User: A tyrosine flanked by lysines on one helix stands out in this site on 50S ribosomal protein L29 from Candidatus Gottesmanbacteria. What does an 81-residue minibinder need to suit this surface?

The target: MTKKEKRLKVLKEKLSFYEGKLYRHMFDYQPDLTESIFTKVTRQDVIILNVAIEDLRQKIDKLES

The starting binder: SRLDAIRRTADSVKAKVRLARRKGVITEEDFDARMEATDAVTSVAAAWKADGDVSDRSISRLERKLDAIKKEIERILAANA

Modelled complex:
Amino acid sequence: MTKKEKRLKVLKEKLSFYEGKLYRHMFDYQPDLTESIFTKVTRQDVIILNVAIEDLRQKIDKLES
Amino acid sequence: SRLDAIRRTADSVKAKVRLARRKGVITEEDFDARMEATDAVTSVAAAWKADGDVSDRSISRLERKLDAIKKEIERILAANA
Repeated sequence: MTKKEKRLKVLKEKLSFYEGKLYRHMFDYQPDLTESIFTKVTRQDVIILNVAIEDLRQKIDKLES
Repeated sequence: SRLDAIRRTADSVKAKVRLARRKGVITEEDFDARMEATDAVTSVAAAWKADGDVSDRSISRLERKLDAIKKEIERILAANA
């Protein structure tokens, strides 16, 4: 396995891990809540997970391009 | 480094969140949520430092999220001084 292929594998595994965490947050979400203080603060965890996910997607895209 | 500064700022924010809880100006639920958000910032920063391959854009995005958390807790403390 090449150095590039090893790096891609690691990045894709990390991405899958974070996407799994995001999915679980979405299932645990209470959909009857509006943009209240509780929803706003809980949503920041999701927003921060998305920052990490977008970074991983950018790195993968760069290696595959 | 910017990632080390993020981690130091996150520690300061957590201290302010704890202070707000001790003063009774935020609920236990609000405290837990703010601590979790700030810990997520620290976790991402640590992972990026270990990786060593992170763009300025990604760091700036994390800085903005932490700054938003920081400004909100500072606003709460100032309003209840």

Expert: The structures and binding effects I describe are all computed, and none is measured. The starting design has no reliable predicted placement on the target. Each mutant is made from the best design so far and compared with it.

User: What happens with binder Ala40 to Asp, in helix 2?

Expert: Ala40 has no contacts to describe, given the uncertain starting placement. The mutant is a better predicted binder, and the change is kept. Asp40 rests against target Lys21 and forms a salt bridge with it, though the like charge of target Asp45 is close. A short polar side chain probably suits this charged patch better than a methyl group.

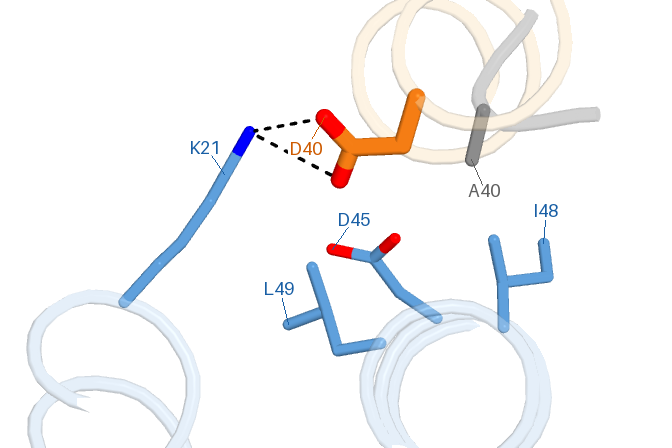
Binder Ala40 to Asp, with the old side chain gray, the new one orange, and target Lys21, Asp45, Ile48 and Leu49 blue. These views use one predicted model apiece and draw its polar contacts as dashes; the text counts only contacts that most of the models share.

User: And reversing that charge, Asp40 to Lys?

Expert: This replaces the partner of target Lys21. The result is a much poorer predicted binder that cannot be placed reliably. Lysine could in principle pair with target Asp45, but its length and repulsion from Lys21 may matter more. Asp40 stays.

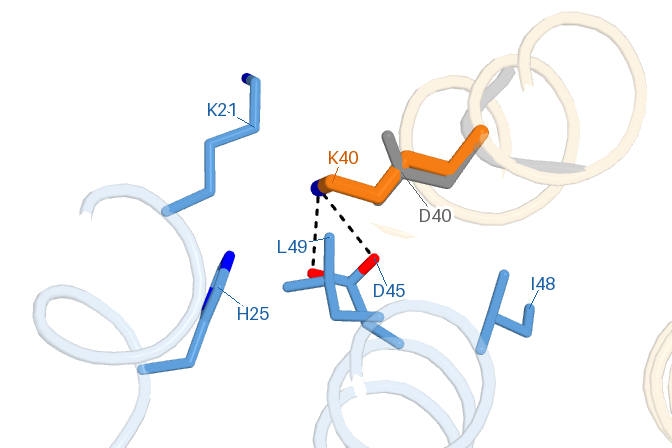
Binder Asp40 to Lys, with target Lys21, His25, Asp45, Ile48 and Leu49.

User: What about Trp48 to Asn, further along helix 2?

Expert: Trp48 lies against target Val51 and Asp55 and hydrogen bonds to the latter. With asparagine, the design is a far poorer predicted binder, and its position becomes uncertain. Asparagine can also donate a hydrogen bond, so the broad ring surface is probably what is missed.

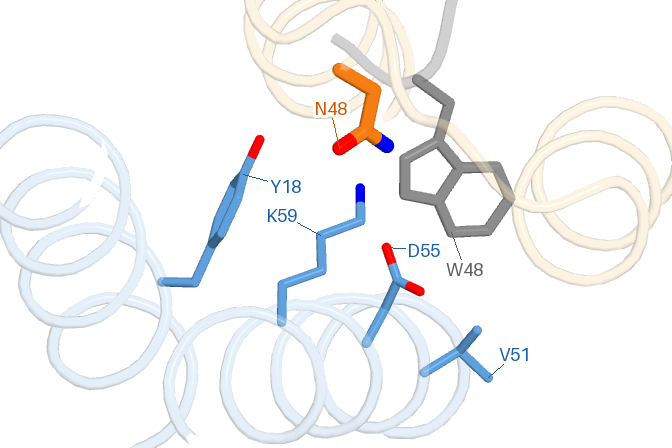
Binder Trp48 to Asn, with target Tyr18, Val51, Asp55 and Lys59.

User: How does Glu36 to Tyr fare?

Expert: Glu36, also in helix 2, touches target Lys21 and makes a salt bridge to it. This mutant is a much poorer predicted binder, with no dependable arrangement to inspect. A rigid, neutral ring may fit this basic patch less well than a flexible acid.

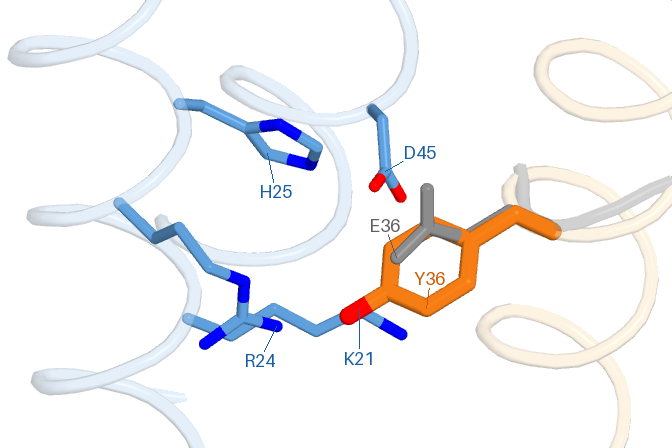
Binder Glu36 to Tyr, overlaid on the earlier design's pose, with target Lys21, Arg24, His25 and Asp45.

User: And next door, Ala37 to His?

Expert: Ala37 sits against target Asp45. Histidine makes the design a poorer predicted binder, so alanine stays. The ring reaches target Val41, Gln44, Asp45 and Ile48, and hydrogen bonds to the backbone of Gln44 and Asp45. Those added contacts do not explain the decline, though fitting a ring between close helices may carry a cost.

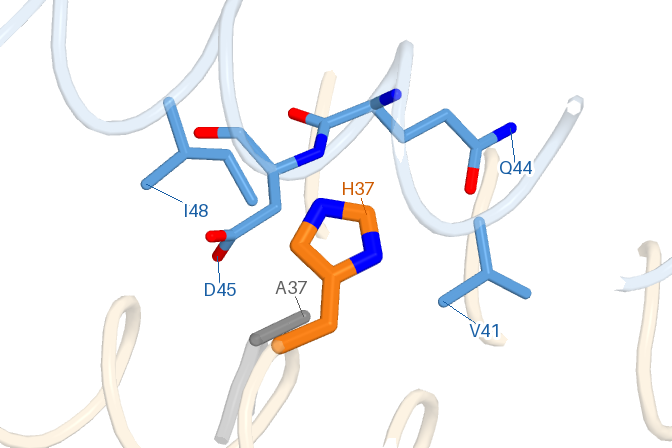
Binder Ala37 to His, with target Val41, Gln44, Asp45 and Ile48.

User: What does Ala47 to Met do?

Expert: Ala47, in helix 2, only grazes target Lys14. The mutant is a far better predicted binder and becomes the best design so far. Met47 nestles against target Lys14, Tyr18 and Leu56, suggesting that its flexible, nonpolar chain fills space alanine leaves empty.

Elsewhere, binder Ser43 gains a backbone hydrogen bond with target Tyr18, binder Asp40 shifts its packing from target Lys21 to Leu49, and binder Glu36 loses its salt bridge to Lys21.

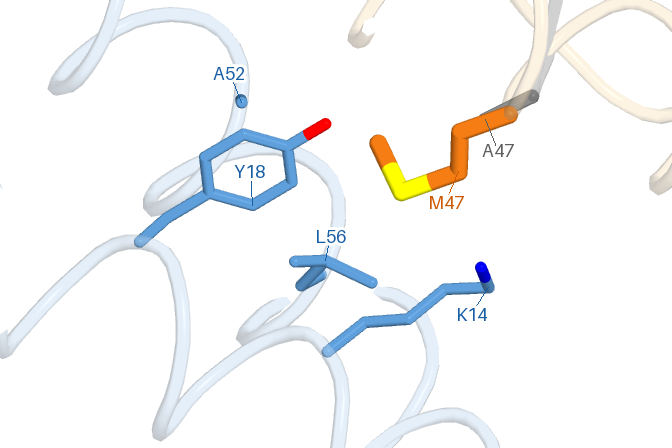
Binder Ala47 to Met, with target Lys14, Tyr18, Ala52 and Leu56.

User: Arginine is also long and flexible. What about Met47 to Arg?

Expert: The change puts a charge where methionine meets target Lys14, Tyr18 and Leu56. It gives a far poorer predicted binder with no trustworthy placement. Length alone seems insufficient, since a positive group is probably unwelcome beside a lysine and a leucine. Met47 is retained.

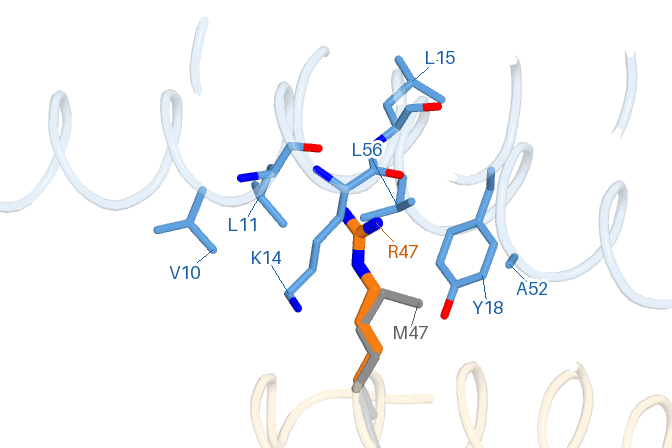
Binder Met47 to Arg, overlaid on the earlier design's pose, with target residues including Lys14, Tyr18, Ala52 and Leu56.

User: What about Val54 to Asp, in the loop after helix 2?

Expert: Val54 just brushes target Asp55. This mutant is a much poorer predicted binder. Asp54 finds no lasting partner, and the binder loses Asp40's packing against target Asp45, along with backbone hydrogen bonds from Ser43 to target Tyr18 and from Asp53 to target Lys59. Binder Glu36 regains its bridge to target Lys21, and binder Ile76 meets target Ile37. Repulsion from Asp55 or a reshaped loop may be shifting the whole interface.

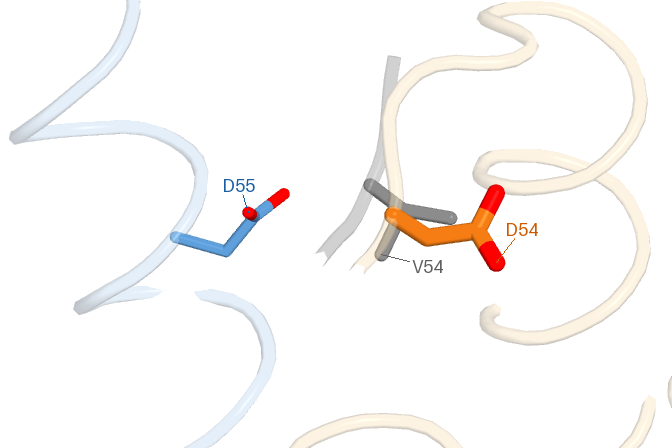
Binder Val54 to Asp, with target Asp55.

User: And Val44 to Phe?

Expert: Val44, in helix 2, fits against target Tyr18 and Ala52. Phenylalanine yields a far poorer predicted binder, without a reliable position on the target. Both side chains are nonpolar, so the likely problem is a ring too large for the space.

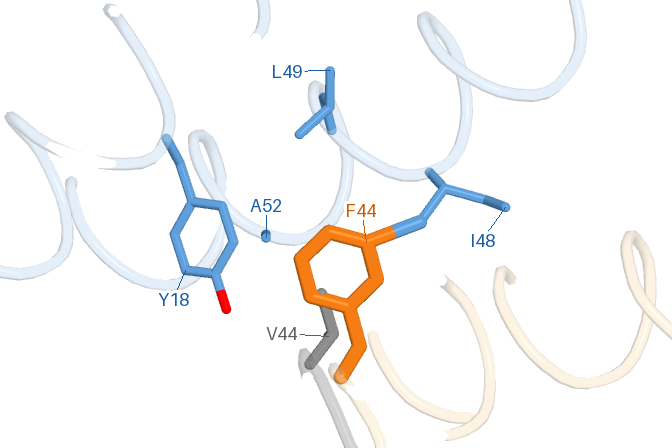
Binder Val44 to Phe, with target Tyr18, Ile48, Leu49 and Ala52.

User: How about Asp51 to Trp?

Expert: From the end of helix 2, Asp51 forms salt bridges with target Arg7 and Lys59. The mutant is a much poorer predicted binder, and its docking is unresolved. Tryptophan cannot replace those charge pairs, and its bulk may add to the loss.

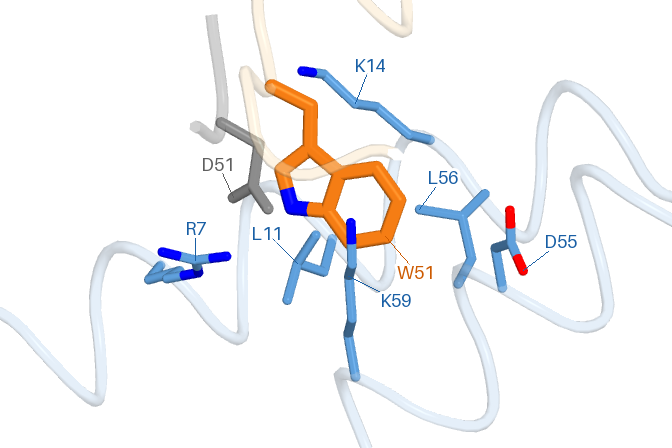
Binder Asp51 to Trp, with target residues including Arg7, Lys14, Asp55 and Lys59.

User: In helix 3, what does Ile69 to Ser do?

Expert: Ile69 makes only glancing contact with target Gln44 and Ile48. The serine version is about as good a predicted binder and is not carried forward. Ser69 has no persistent target contact, which suggests that the isoleucine adds little in this design.

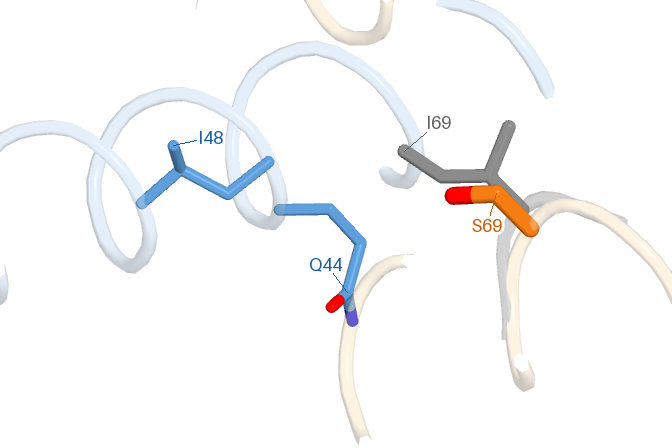
Binder Ile69 to Ser, with target Gln44 and Ile48.

User: And Lys65 to Pro, in the same helix?

Expert: Lys65 leans on target Ile47 and Ile48. With proline the design is a better predicted binder, so Pro65 joins Asp40 and Met47. It touches both isoleucines and target Gln44. Binder Leu62 now meets target Ile48, while binder Ala68 and Ile69 settle against Gln44. Proline often disrupts helices, but here its compact, uncharged ring may let helix 3 lie closer to the target.

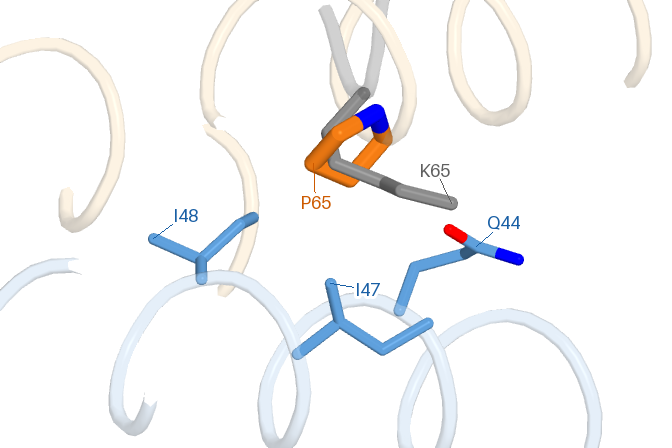
Binder Lys65 to Pro, with target Gln44, Ile47 and Ile48.

User: What comes of Glu29 to Arg?

Expert: Glu29, early in helix 2, skims target Phe38. The mutant is neither a clearly better nor a clearly poorer predicted binder, so Glu29 stays. Arg29 does lie against Phe38, but this peripheral contact seems to count for little.

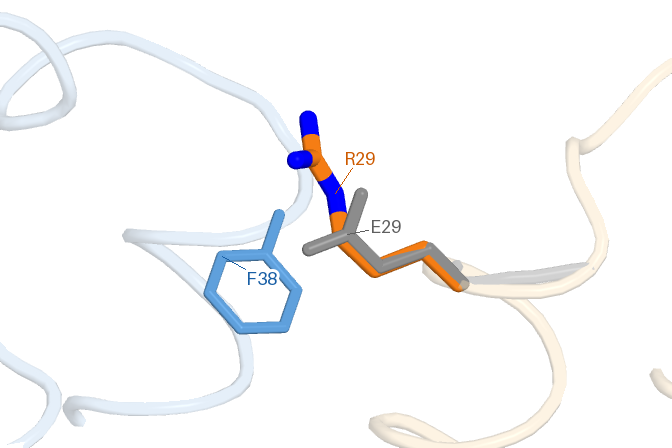
Binder Glu29 to Arg, with target Phe38.

User: And Arg75 to Val?

Expert: Arg75, in helix 3, scarcely reaches target Ile37. Valine leaves the design a comparable predicted binder and is not kept. Val75 holds no steady contact with the target, so this position probably contributes little.

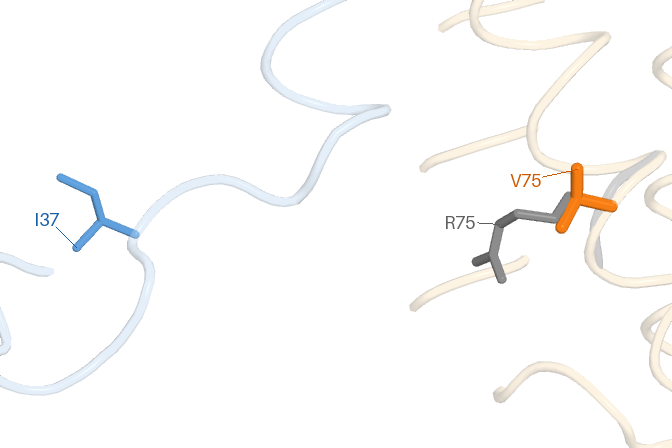
Binder Arg75 to Val, with target Ile37.

User: Back in helix 2, what about Asp40 to Asn?

Expert: In the best design so far, Asp40 pairs with target Lys21 while resting against the negatively charged target Asp45. The mutant is a similar predicted binder, and Asp40 remains. Asn40 gives up the salt bridge and hydrogen bonds to Asp45, so lost attraction may be balanced by relieved repulsion. Taken with alanine and lysine, this suggests that the position needs a short polar group, with negative charge optional.

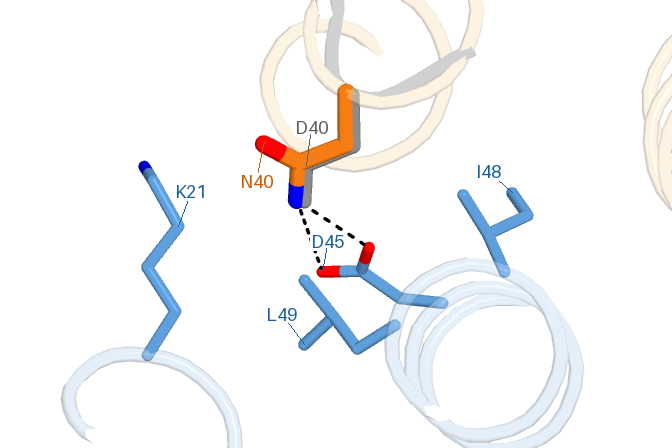
Binder Asp40 to Asn, with target Lys21, Asp45, Ile48 and Leu49.

User: How does Ala68 to Leu compare?

Expert: Ala68, in helix 3, touches target Gln44. As a predicted binder the mutant is about the same, and alanine is retained. Leu68 still meets Gln44, while binder Pro65 loses contact with target Ile47. The extra bulk appears to bring no net benefit.

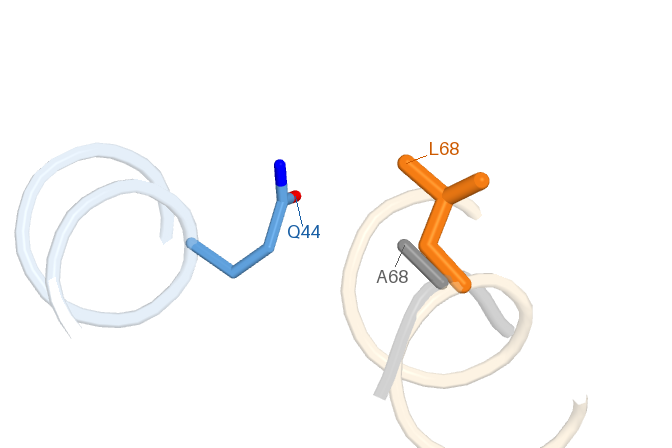
Binder Ala68 to Leu, with target Gln44.

User: What about Asp53 to Trp, in the loop?

Expert: Asp53 has a backbone hydrogen bond with target Lys59. Tryptophan gives a roughly equal predicted binder and is not adopted. Trp53 keeps that bond and lays its ring against Lys59. Binder Val44 gains a backbone hydrogen bond with target Tyr18, and binder Ser58 gains a hydrogen bond to target Asp55. The contacts do not explain why these additions make so little difference.

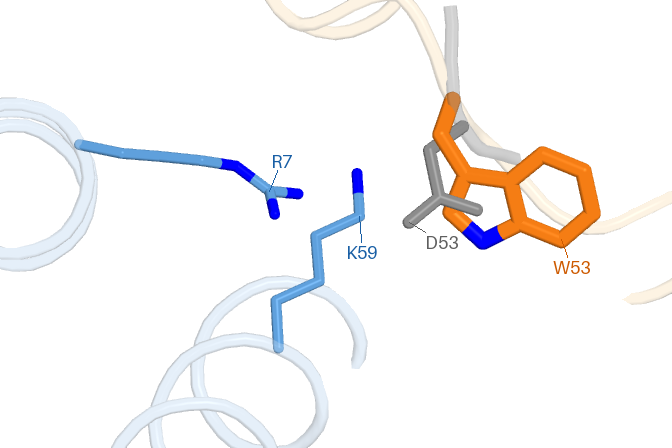
Binder Asp53 to Trp, with target Arg7 and Lys59.

User: Which design ranks highest overall?

Expert: The one combining Ala40 to Asp, Ala47 to Met and Lys65 to Pro. It is a far better predicted binder than the start, with a confidently modelled interface.

Its sequence: SRLDAIRRTADSVKAKVRLARRKGVITEEDFDARMEATDDVTSVAAMWKADGDVSDRSISRLERPLDAIKKEIERILAANA

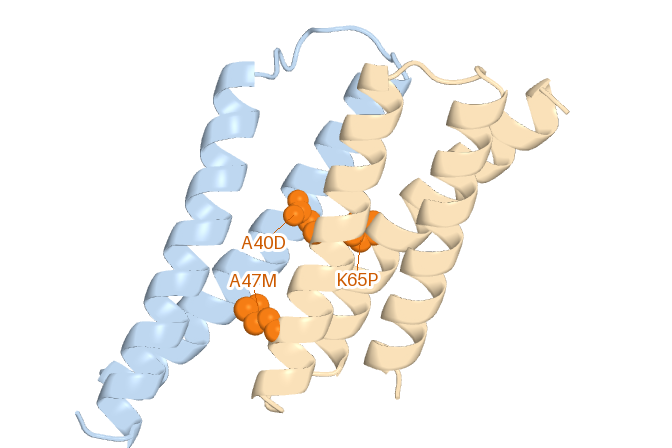
The whole final complex, with the target pale blue, the binder pale orange, and the changed binder side chains Asp40, Met47 and Pro65 as orange spheres.

User: So what does this target want from a binder?

Expert: The predictions favor an interface carried by binder helix 2, with closely fitted nonpolar side chains between polar patches. Binder Val44 and Met47 meet target Tyr18, binder Ser43 hydrogen bonds to it, and the broad ring of binder Trp48 covers target Val51 and Asp55.

On either side, they favor acids facing the target's basic residues. In the final model, binder Asp51 pairs with target Arg7 and Lys59, and binder Glu36 with target Lys21 and Arg24. Binder position 40 takes either Asp or Asn, and position 37 prefers small alanine to histidine. Helix 3 adds support through compact Pro65 against target Ile47 and Ile48, while binder positions 29, 53, 68, 69 and 75 tolerate the changes tried.

In the binder, the predictions argue against positive charge at 40 or 47, aromatic rings at 36, 37, 44 or 51, a small polar residue at 48, and an acid at loop position 54. Matching size and chemistry at these positions appears to matter more than simply adding contacts.